The surface that the binder covered on acyl-CoA thioesterase from a Cloacimonadota bacterium centred on the exposed edge of a β-strand, flanked by helices and loops bearing aromatic, aliphatic and charged side chains. Such an edge offers backbone hydrogen bonds to any strand that can lie beside it.

Target sequence: MKKIQETHTLALQKLIFGAHLNAANCLFGGHLLSWIDEASAMYAMDIMQTRRILTKKISEVIFINPALLGDMIQFWCKVSKEGNSSLTMELSVITKNVDTRQQREICSCEIVYVAVDELGKPYPWKHLKE

The binder was a 75-residue miniprotein with three helices and two strands, starting from this sequence: MSLRREVLNRMEGYDEERLRKLVAYLRENGERAEDEPGPGDGPVLTLIPNDPNEDPDDQFDRMAELVLKFEEENQ

Predicted starting complex, target first:
């Protein structure tokens, strides 16, 4: 539970306002999936030092707990593998209750990005870090 | 009631225009913030860490204090 900050990097946090807009006070899964892609892509672009990336794979996503209105939704990223032109990441989404600071896991998944050149061909990105 | 809960309660009624003004205020005060309309879920505020090693609770608390200042200046 406390291990996420030791192994992952926070990409971004999101707060949803307006309880009157959702009768169940729950975030729909489609919005969450789009935010997962946003957060992981932003982190991947920073690691790979390029904006030209393509999503190669998103693993199965199993929603364990709902995201509730009024909680802080946090998107945590960890690099799990660095390929020649690819980056494999673990994306973990948690909520944090703003009063108690208690955390609950929403979901996790694996995402693979490929760095590409202007013609869309795989580009070796790791040498740029040197 | 915590500072965080108090700030959330104050923001509950924000429309898109007021959230946009808040985001501009946060940016003027050094925060990386974005807003977007949520389709049916309400407006969304995104906070991006300036420092990846910063405790996210500290970033939230900084934002919360800025929201209170924003509210004071726009009463």

Nothing was measured in a laboratory: every structure was predicted, and every effect was judged from the computed interface.

In the starting design, the binder's second strand paired with target Gln13, Leu15 and Phe17. Its first helix lay against target Phe17, Val98 and Asp99, and its third reached target Met72, Trp76 and Lys96.

The model suggested that E12D/F60L/A64V/K69Q enhanced recognition of the target. In the first helix, binder Glu12 had only grazed target Gly18, whereas the shorter Asp12 hydrogen-bonded to that residue's backbone and rested against target Phe17. In the third helix, binder Leu60 kept the phenylalanine's contact with target Met72 and added Val98. Binder positions 64 and 69 made no lasting contact. Either closer fit may have helped, though neither was tested alone. This design became the running best.

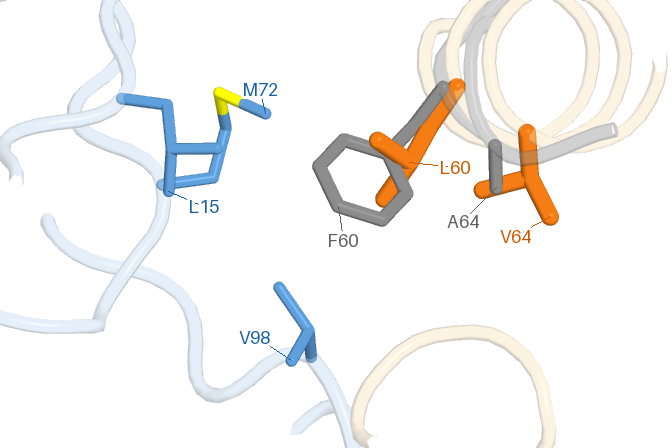
F60L and A64V near target Leu15, Met72 and Val98, with old side chains gray, new ones orange and target residues blue. Only one of the repeated predictions is pictured each time, with dashes for its possible hydrogen bonds; some don't hold up in repeat predictions, and the text doesn't count them.

The binder next received E34V/G38N/P39L/L47N, and the predicted outcome for binding was a steep decline. Binder Pro39 had nestled among target Ile16, Leu27, His31 and Trp35, and binder Leu47 had paired with the backbone of target Gln13. The variant could not be placed reliably, so its contacts were unknown. Replacing a neighbouring glycine and proline may have changed the course of the first strand.

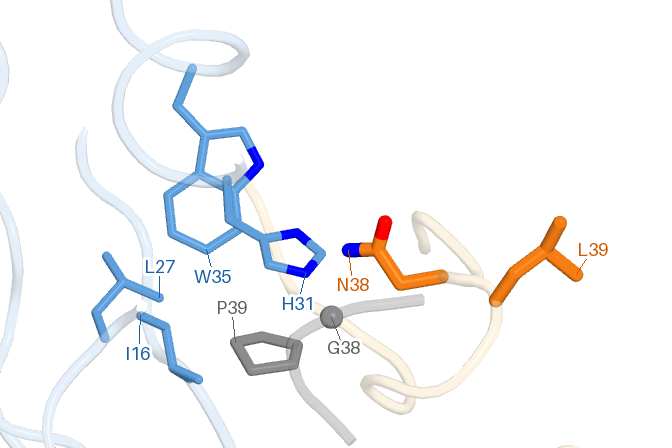
P39L and G38N laid onto the earlier pose, beside target Ile16, Leu27, His31 and Trp35.

With D35S/P43K/V67A, the binder's affinity was expected to rise. Binder Lys43, in the second strand, kept the backbone hydrogen bond to target Phe17 but gave up the proline's packing against it. Binder positions 35 and 67 stayed clear of the target. Elsewhere, binder Pro52 met target Thr9 while the first helix shed some contacts. These changes did not readily explain the gain, but all three substitutions passed into the running best.

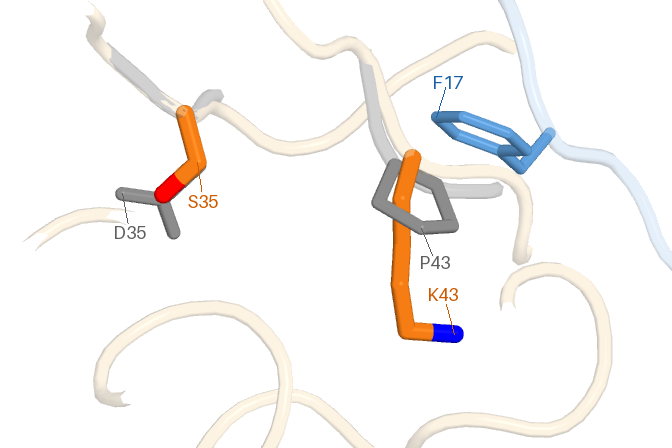
P43K and D35S, shown with target Phe17.

Predicted affinity for K43Y/T46W/E54N/D55Y was severely compromised. Binder Thr46 had sat against target Leu12 and Lys14, hydrogen-bonding to the lysine, while binder loop residues 54 and 55 had merely brushed target Gln5. No dependable complex emerged. Crowding of the paired strands by tryptophan was one plausible cause.

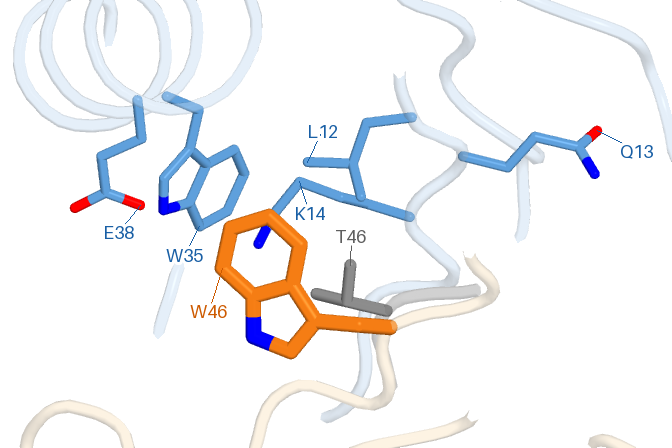
T46W among target Leu12, Gln13, Lys14, Trp35 and Glu38.

Modelling indicated that R5P/E36R/K43R hindered recognition. Binder Arg5 had formed a salt bridge with target Asp99, and binder Glu36 another with target Lys14; neither survived. Binder Arg43 retained the backbone bond to target Phe17. The lost charge pairs offered a likely explanation, although proline, which lacks an amide hydrogen, may also have disturbed the first helix.

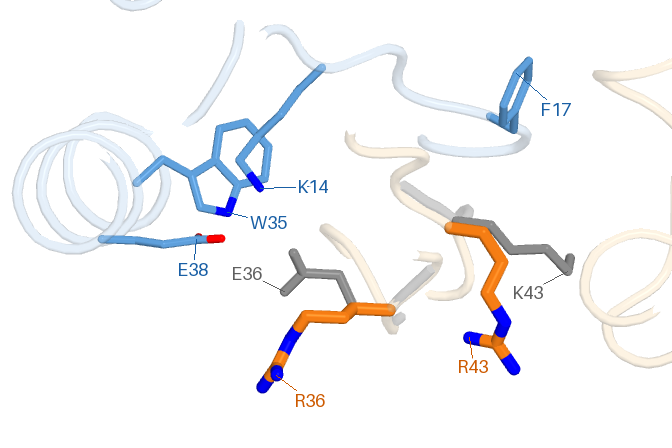
K43R and E36R with target Lys14, Phe17, Trp35 and Glu38.

Another design introduced R4Y/R5S/L45H/P56N, and computed binding declined sharply. Binder Leu45 had paired with target Leu15, but His45 bonded instead to the backbone of target Phe17 and Gly18, in a shifted pose. Binder Asn56 abandoned the proline's seat on target Leu10, Gln74 and Trp76 for Met72. Binder Tyr4 lay against target Leu15 and Val98, and binder Ser5 held target Asp99 by a hydrogen bond in place of a salt bridge. The new contacts apparently could not compensate for the altered strand pairing.

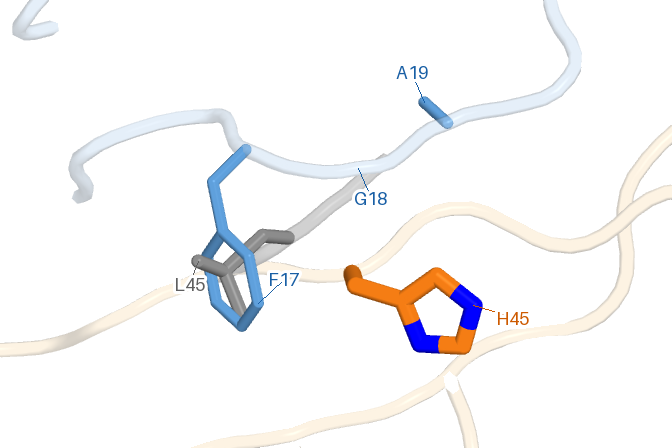
L45H near target Phe17, Gly18 and Ala19, with the old binder laid onto the new pose.

When the binder carried T46I/P52V, its modelled affinity fell. Binder Ile46 still touched target Leu12, but lost the threonine's packing and hydrogen bond with target Lys14. Binder Val52 met target Thr9 as proline had, while binder Gln59 lost its bond to target Gln13. Isoleucine and threonine are both β-branched and suit strands, so the missing hydroxyl was a reasonable suspect.

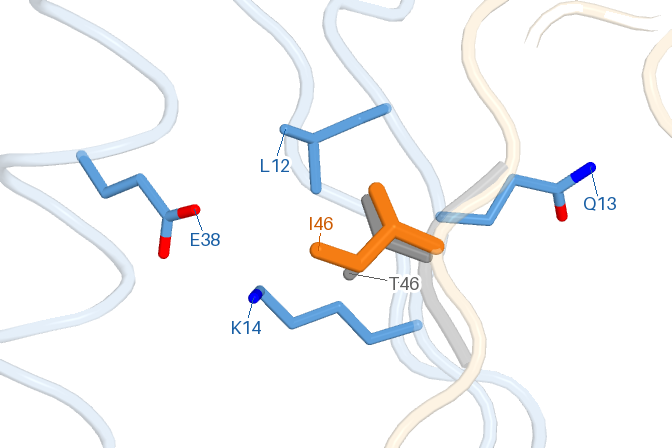
T46I beside target Leu12, Gln13, Lys14 and Glu38.

For E34R/K43I/P52L/P56S, predicted affinity was essentially unaltered. Binder Arg34 turned a like-charge approach to target Glu38 into a salt bridge. Binder Ser56, in the third helix, exchanged the proline's packing for hydrogen bonds to target Gln74 and Lys96, keeping its backbone bond to target Gln13. Binder Ile43 preserved the strand pairing, and binder Leu52 drew back from target Thr9. Gains and losses may have cancelled, and the running best was retained.

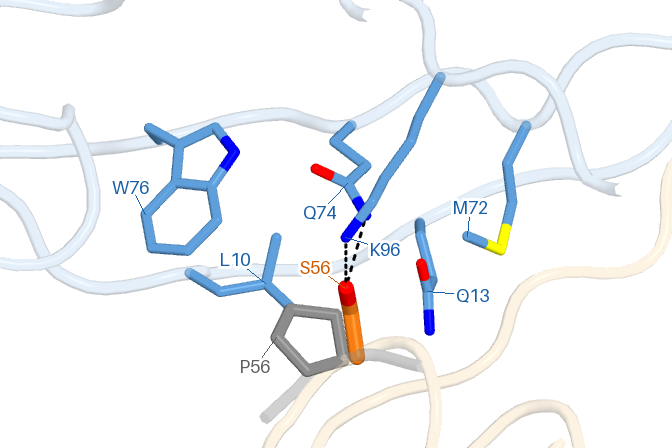
P56S with target Leu10, Gln13, Met72, Gln74, Trp76 and Lys96.

According to the model, L8M/E34R/K43E/P56L greatly hindered recognition. Binder Leu56 covered the same target residues as proline but lost the backbone bond to target Gln13, which serine had kept. Binder Arg34 again paired with target Glu38, though now near the positive target Lys14. Binder Met8 added contact with target Leu15, and binder Glu43 maintained its backbone pairing. Hydrophobic contact at binder position 56 seemed insufficient by itself, although the other substitutions could have contributed.

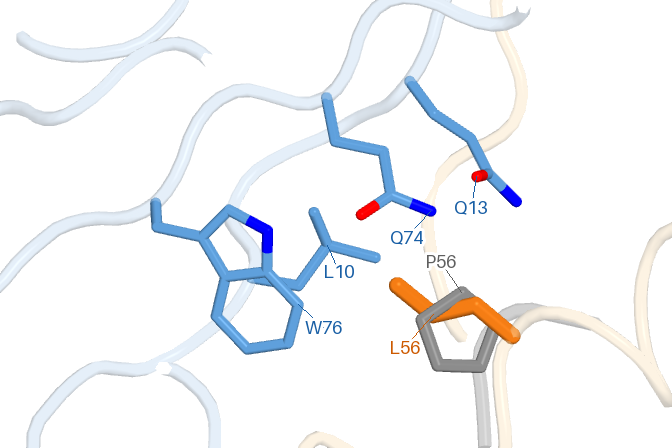
P56L against target Leu10, Gln13, Gln74 and Trp76.

The running best was then altered by R5Y/E34H/D55G/P56L, with a large predicted decline in binding. Binder Tyr5 scarcely reached target Asp99, the arginine's former salt-bridge partner. Binder Leu56 again lacked the bond to target Gln13, and also lost target Gln74. Binder His34 only skimmed target Glu38, and binder Gly55 gave up a marginal contact with target Gln5. The recurrence cast further suspicion on leucine at position 56 without isolating it.

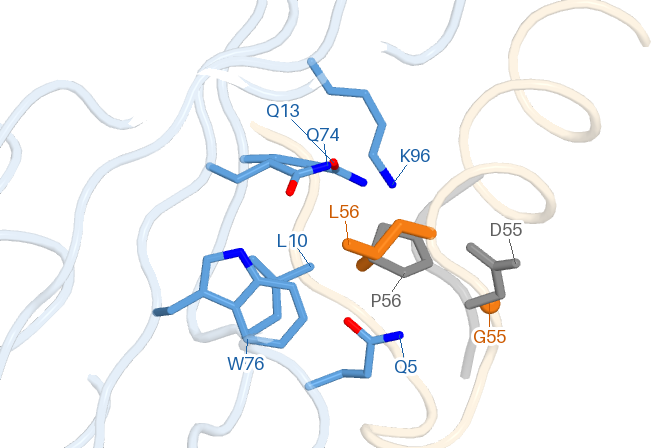
P56L and D55G with target Gln5, Leu10, Gln13, Gln74, Trp76 and Lys96.

With G40T/D41Y/V44A in the binder, affinity was predicted to fall. Binder Val44 had spanned target Lys14 and Trp35, whereas alanine reached only the tryptophan. In the preceding loop, binder Tyr41 lay on target His31 where aspartate had met target His20, and binder position 40 remained unengaged. Alanine both buries less surface and favors strands less than valine, which may have weakened the central pairing.

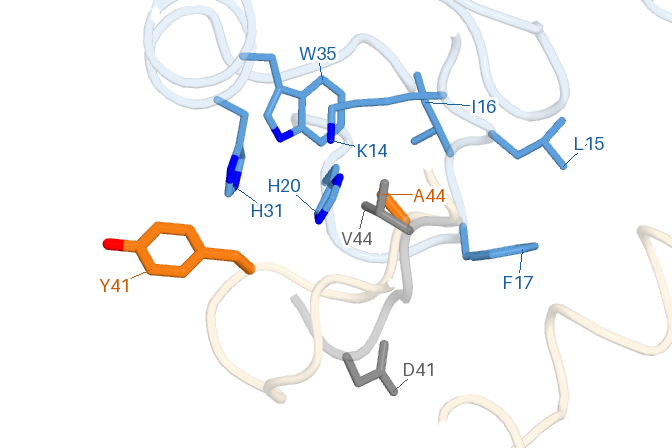
V44A and D41Y amid target residues including Lys14, His20, His31 and Trp35.

Computed affinity for R4E/T46E was about unchanged. Binder Glu4 formed a salt bridge with target Arg101, replacing a like-charge approach, but lost the arginine's bond to the backbone of target Val98. Binder Glu46 paired with target Lys14, at the cost of the threonine's packing and of proximity to target Glu38. Each new attraction thus came with a possible penalty, and neither substitution was kept.

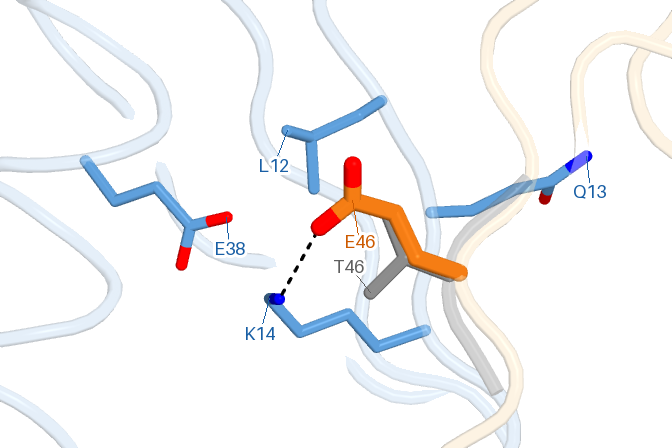
T46E beside target Leu12, Gln13, Lys14 and Glu38.

The model suggested that R4M/P39N impaired recognition. Binder Met4 touched target Val98, but its side chain could not donate the arginine's hydrogen bond. Binder Asn39 stayed against target His31 and added a hydrogen bond to it. That bond seemingly did not repay the loss of the arginine, the rigid proline ring, or both.

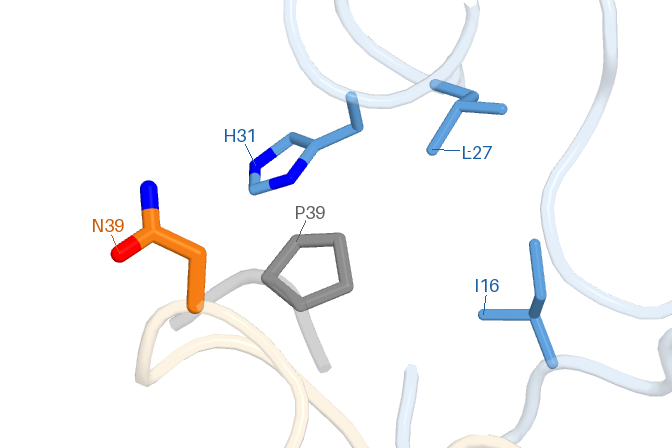
P39N near target Ile16, Leu27 and His31.

The substitutions D12E/D41G/L60F/V64A produced no appreciable change in predicted binding. Three restored starting residues. Binder Glu12 lost the bond to target Gly18, and binder Gly41 lost contact with target His20, but binder Phe60 reached both target Met72 and Val98, as leucine had. New packing elsewhere, including binder Leu19 on target Phe17, may have compensated. Binder Asp12, Leu60 and Val64 therefore appeared dispensable in this setting, though they stayed in the running best.

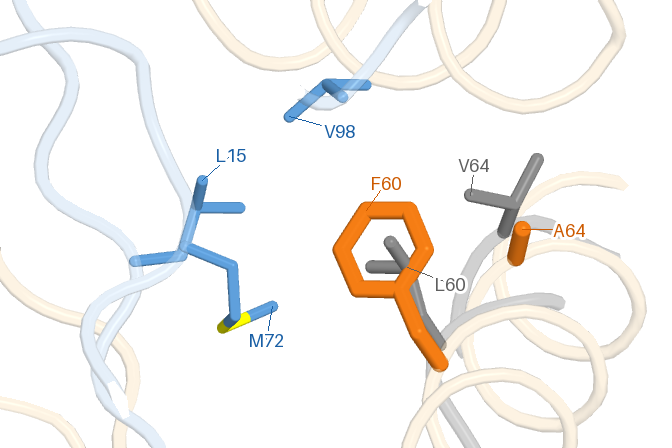
L60F and V64A near target Leu15, Met72 and Val98.

Given V23A/Y25F, the binder was expected to gain affinity. Both positions lay in its second helix, and neither engaged the target before or after. Binder Glu34 no longer approached the like-charged target Glu38, while some packing on target Phe17 and Gln74 disappeared. Direct contacts did not explain the result; an adjustment of the binder's own fold was possible. This design became the running best.

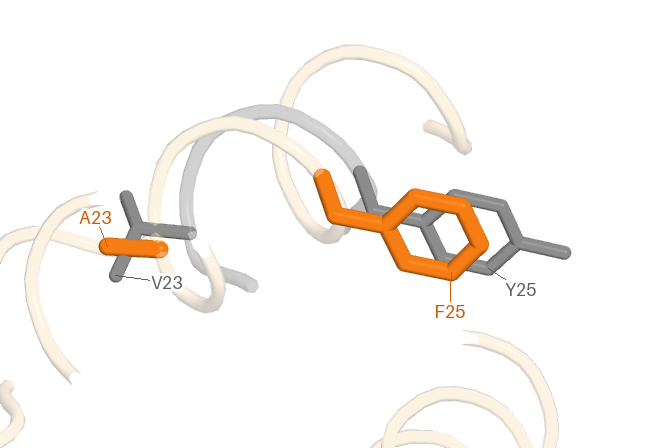
V23A and Y25F, with no target residue near enough to be drawn.

Modelled affinity for K43F/L47K/P52T was heavily compromised. Binder Phe43 and Lys47 kept their backbone bonds to target Phe17 and Gln13, respectively, and binder Thr52 still met target Thr9. The contacts left the loss unexplained, although a charge in place of binder Leu47 might have unsettled packing within the binder.

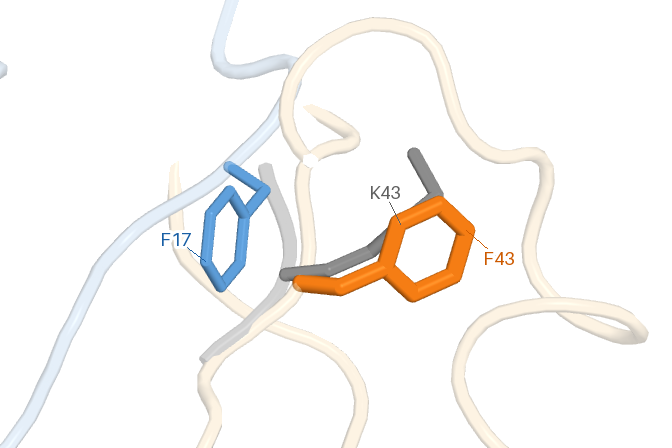
K43F beside target Phe17.

The prediction for D12N/P39K was poorer recognition. Binder Asn12 preserved the hydrogen bond to target Gly18. Binder Lys39 touched target His31 but lost the proline's contact with target Trp35, and binder Leu8 parted from target Phe17. A compact proline probably suited that aromatic patch better than a flexible, charged chain.

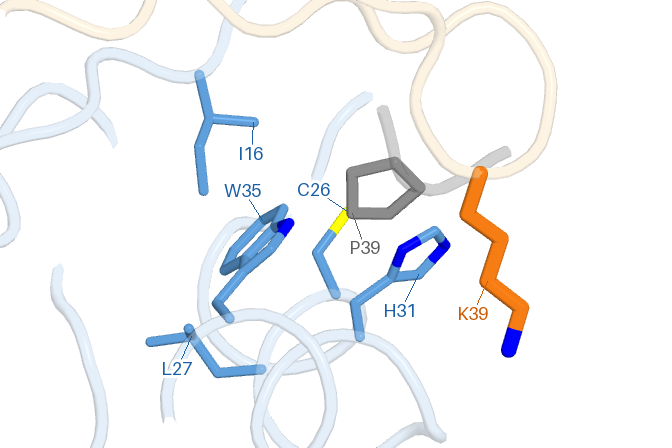
P39K among target Ile16, Cys26, Leu27, His31 and Trp35.

The binder was changed by M11F/E36L/T46R/L60R, and predicted binding dropped steeply. No credible arrangement of the complex was obtained. Previously, binder Met11 had rested on target Phe17, binder Glu36 and Thr46 had engaged target Lys14, and binder Leu60 had covered target Met72 and Val98. Placing one arginine beside a lysine and another against a nonpolar patch, while removing a salt bridge, plausibly disrupted several parts of the interface together.

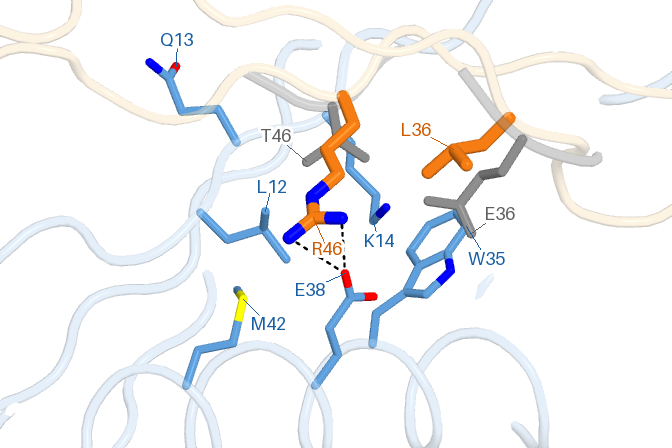
T46R and E36L with target Leu12, Gln13, Lys14, Trp35, Glu38 and Met42.

The best design overall carried E12D/V23A/Y25F/D35S/P43K/F60L/A64V/V67A/K69Q. It had a confidently modelled interface and was predicted to bind far better than the starting design.

Final sequence: MSLRREVLNRMDGYDEERLRKLAAFLRENGERAESEPGPGDGKVLTLIPNDPNEDPDDQLDRMVELALQFEEENQ

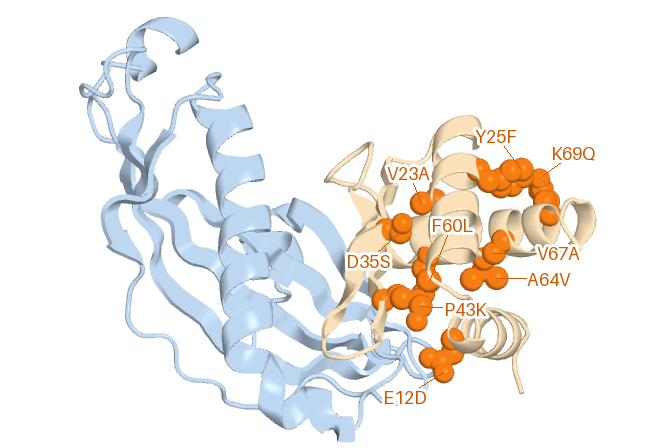
The whole final complex, with the target pale blue, the binder pale orange and side chains that differ from the start as orange spheres.

The predictions favored a binder whose positions 43, 45 and 47 paired through the backbone with target Phe17, Leu15 and Gln13. Side-chain preferences were inferences, since substitutions always came in groups. Along that binder strand, they pointed to valine at 44, leucines at 45 and 47, and a partner for target Lys14 at 46, either threonine or, in one combination, glutamate. Lysine at binder position 43 accompanied a gain, and isoleucine was tolerated.

Around the strand, the predictions favored binder Pro39 against target His31 and Trp35, proline or perhaps serine at binder position 56, and leucine or phenylalanine at binder position 60 over target Met72 and Val98. They also favored keeping the salt bridges from binder Arg5 to target Asp99 and from binder Glu36 to target Lys14, whereas designs adding salt bridges to target Glu38 or Arg101 brought no net gain. The binder substitutions to avoid, on this evidence, were tryptophan or arginine at 46, polar residues at 45 or 47, leucine or asparagine at 56, and arginine at 60.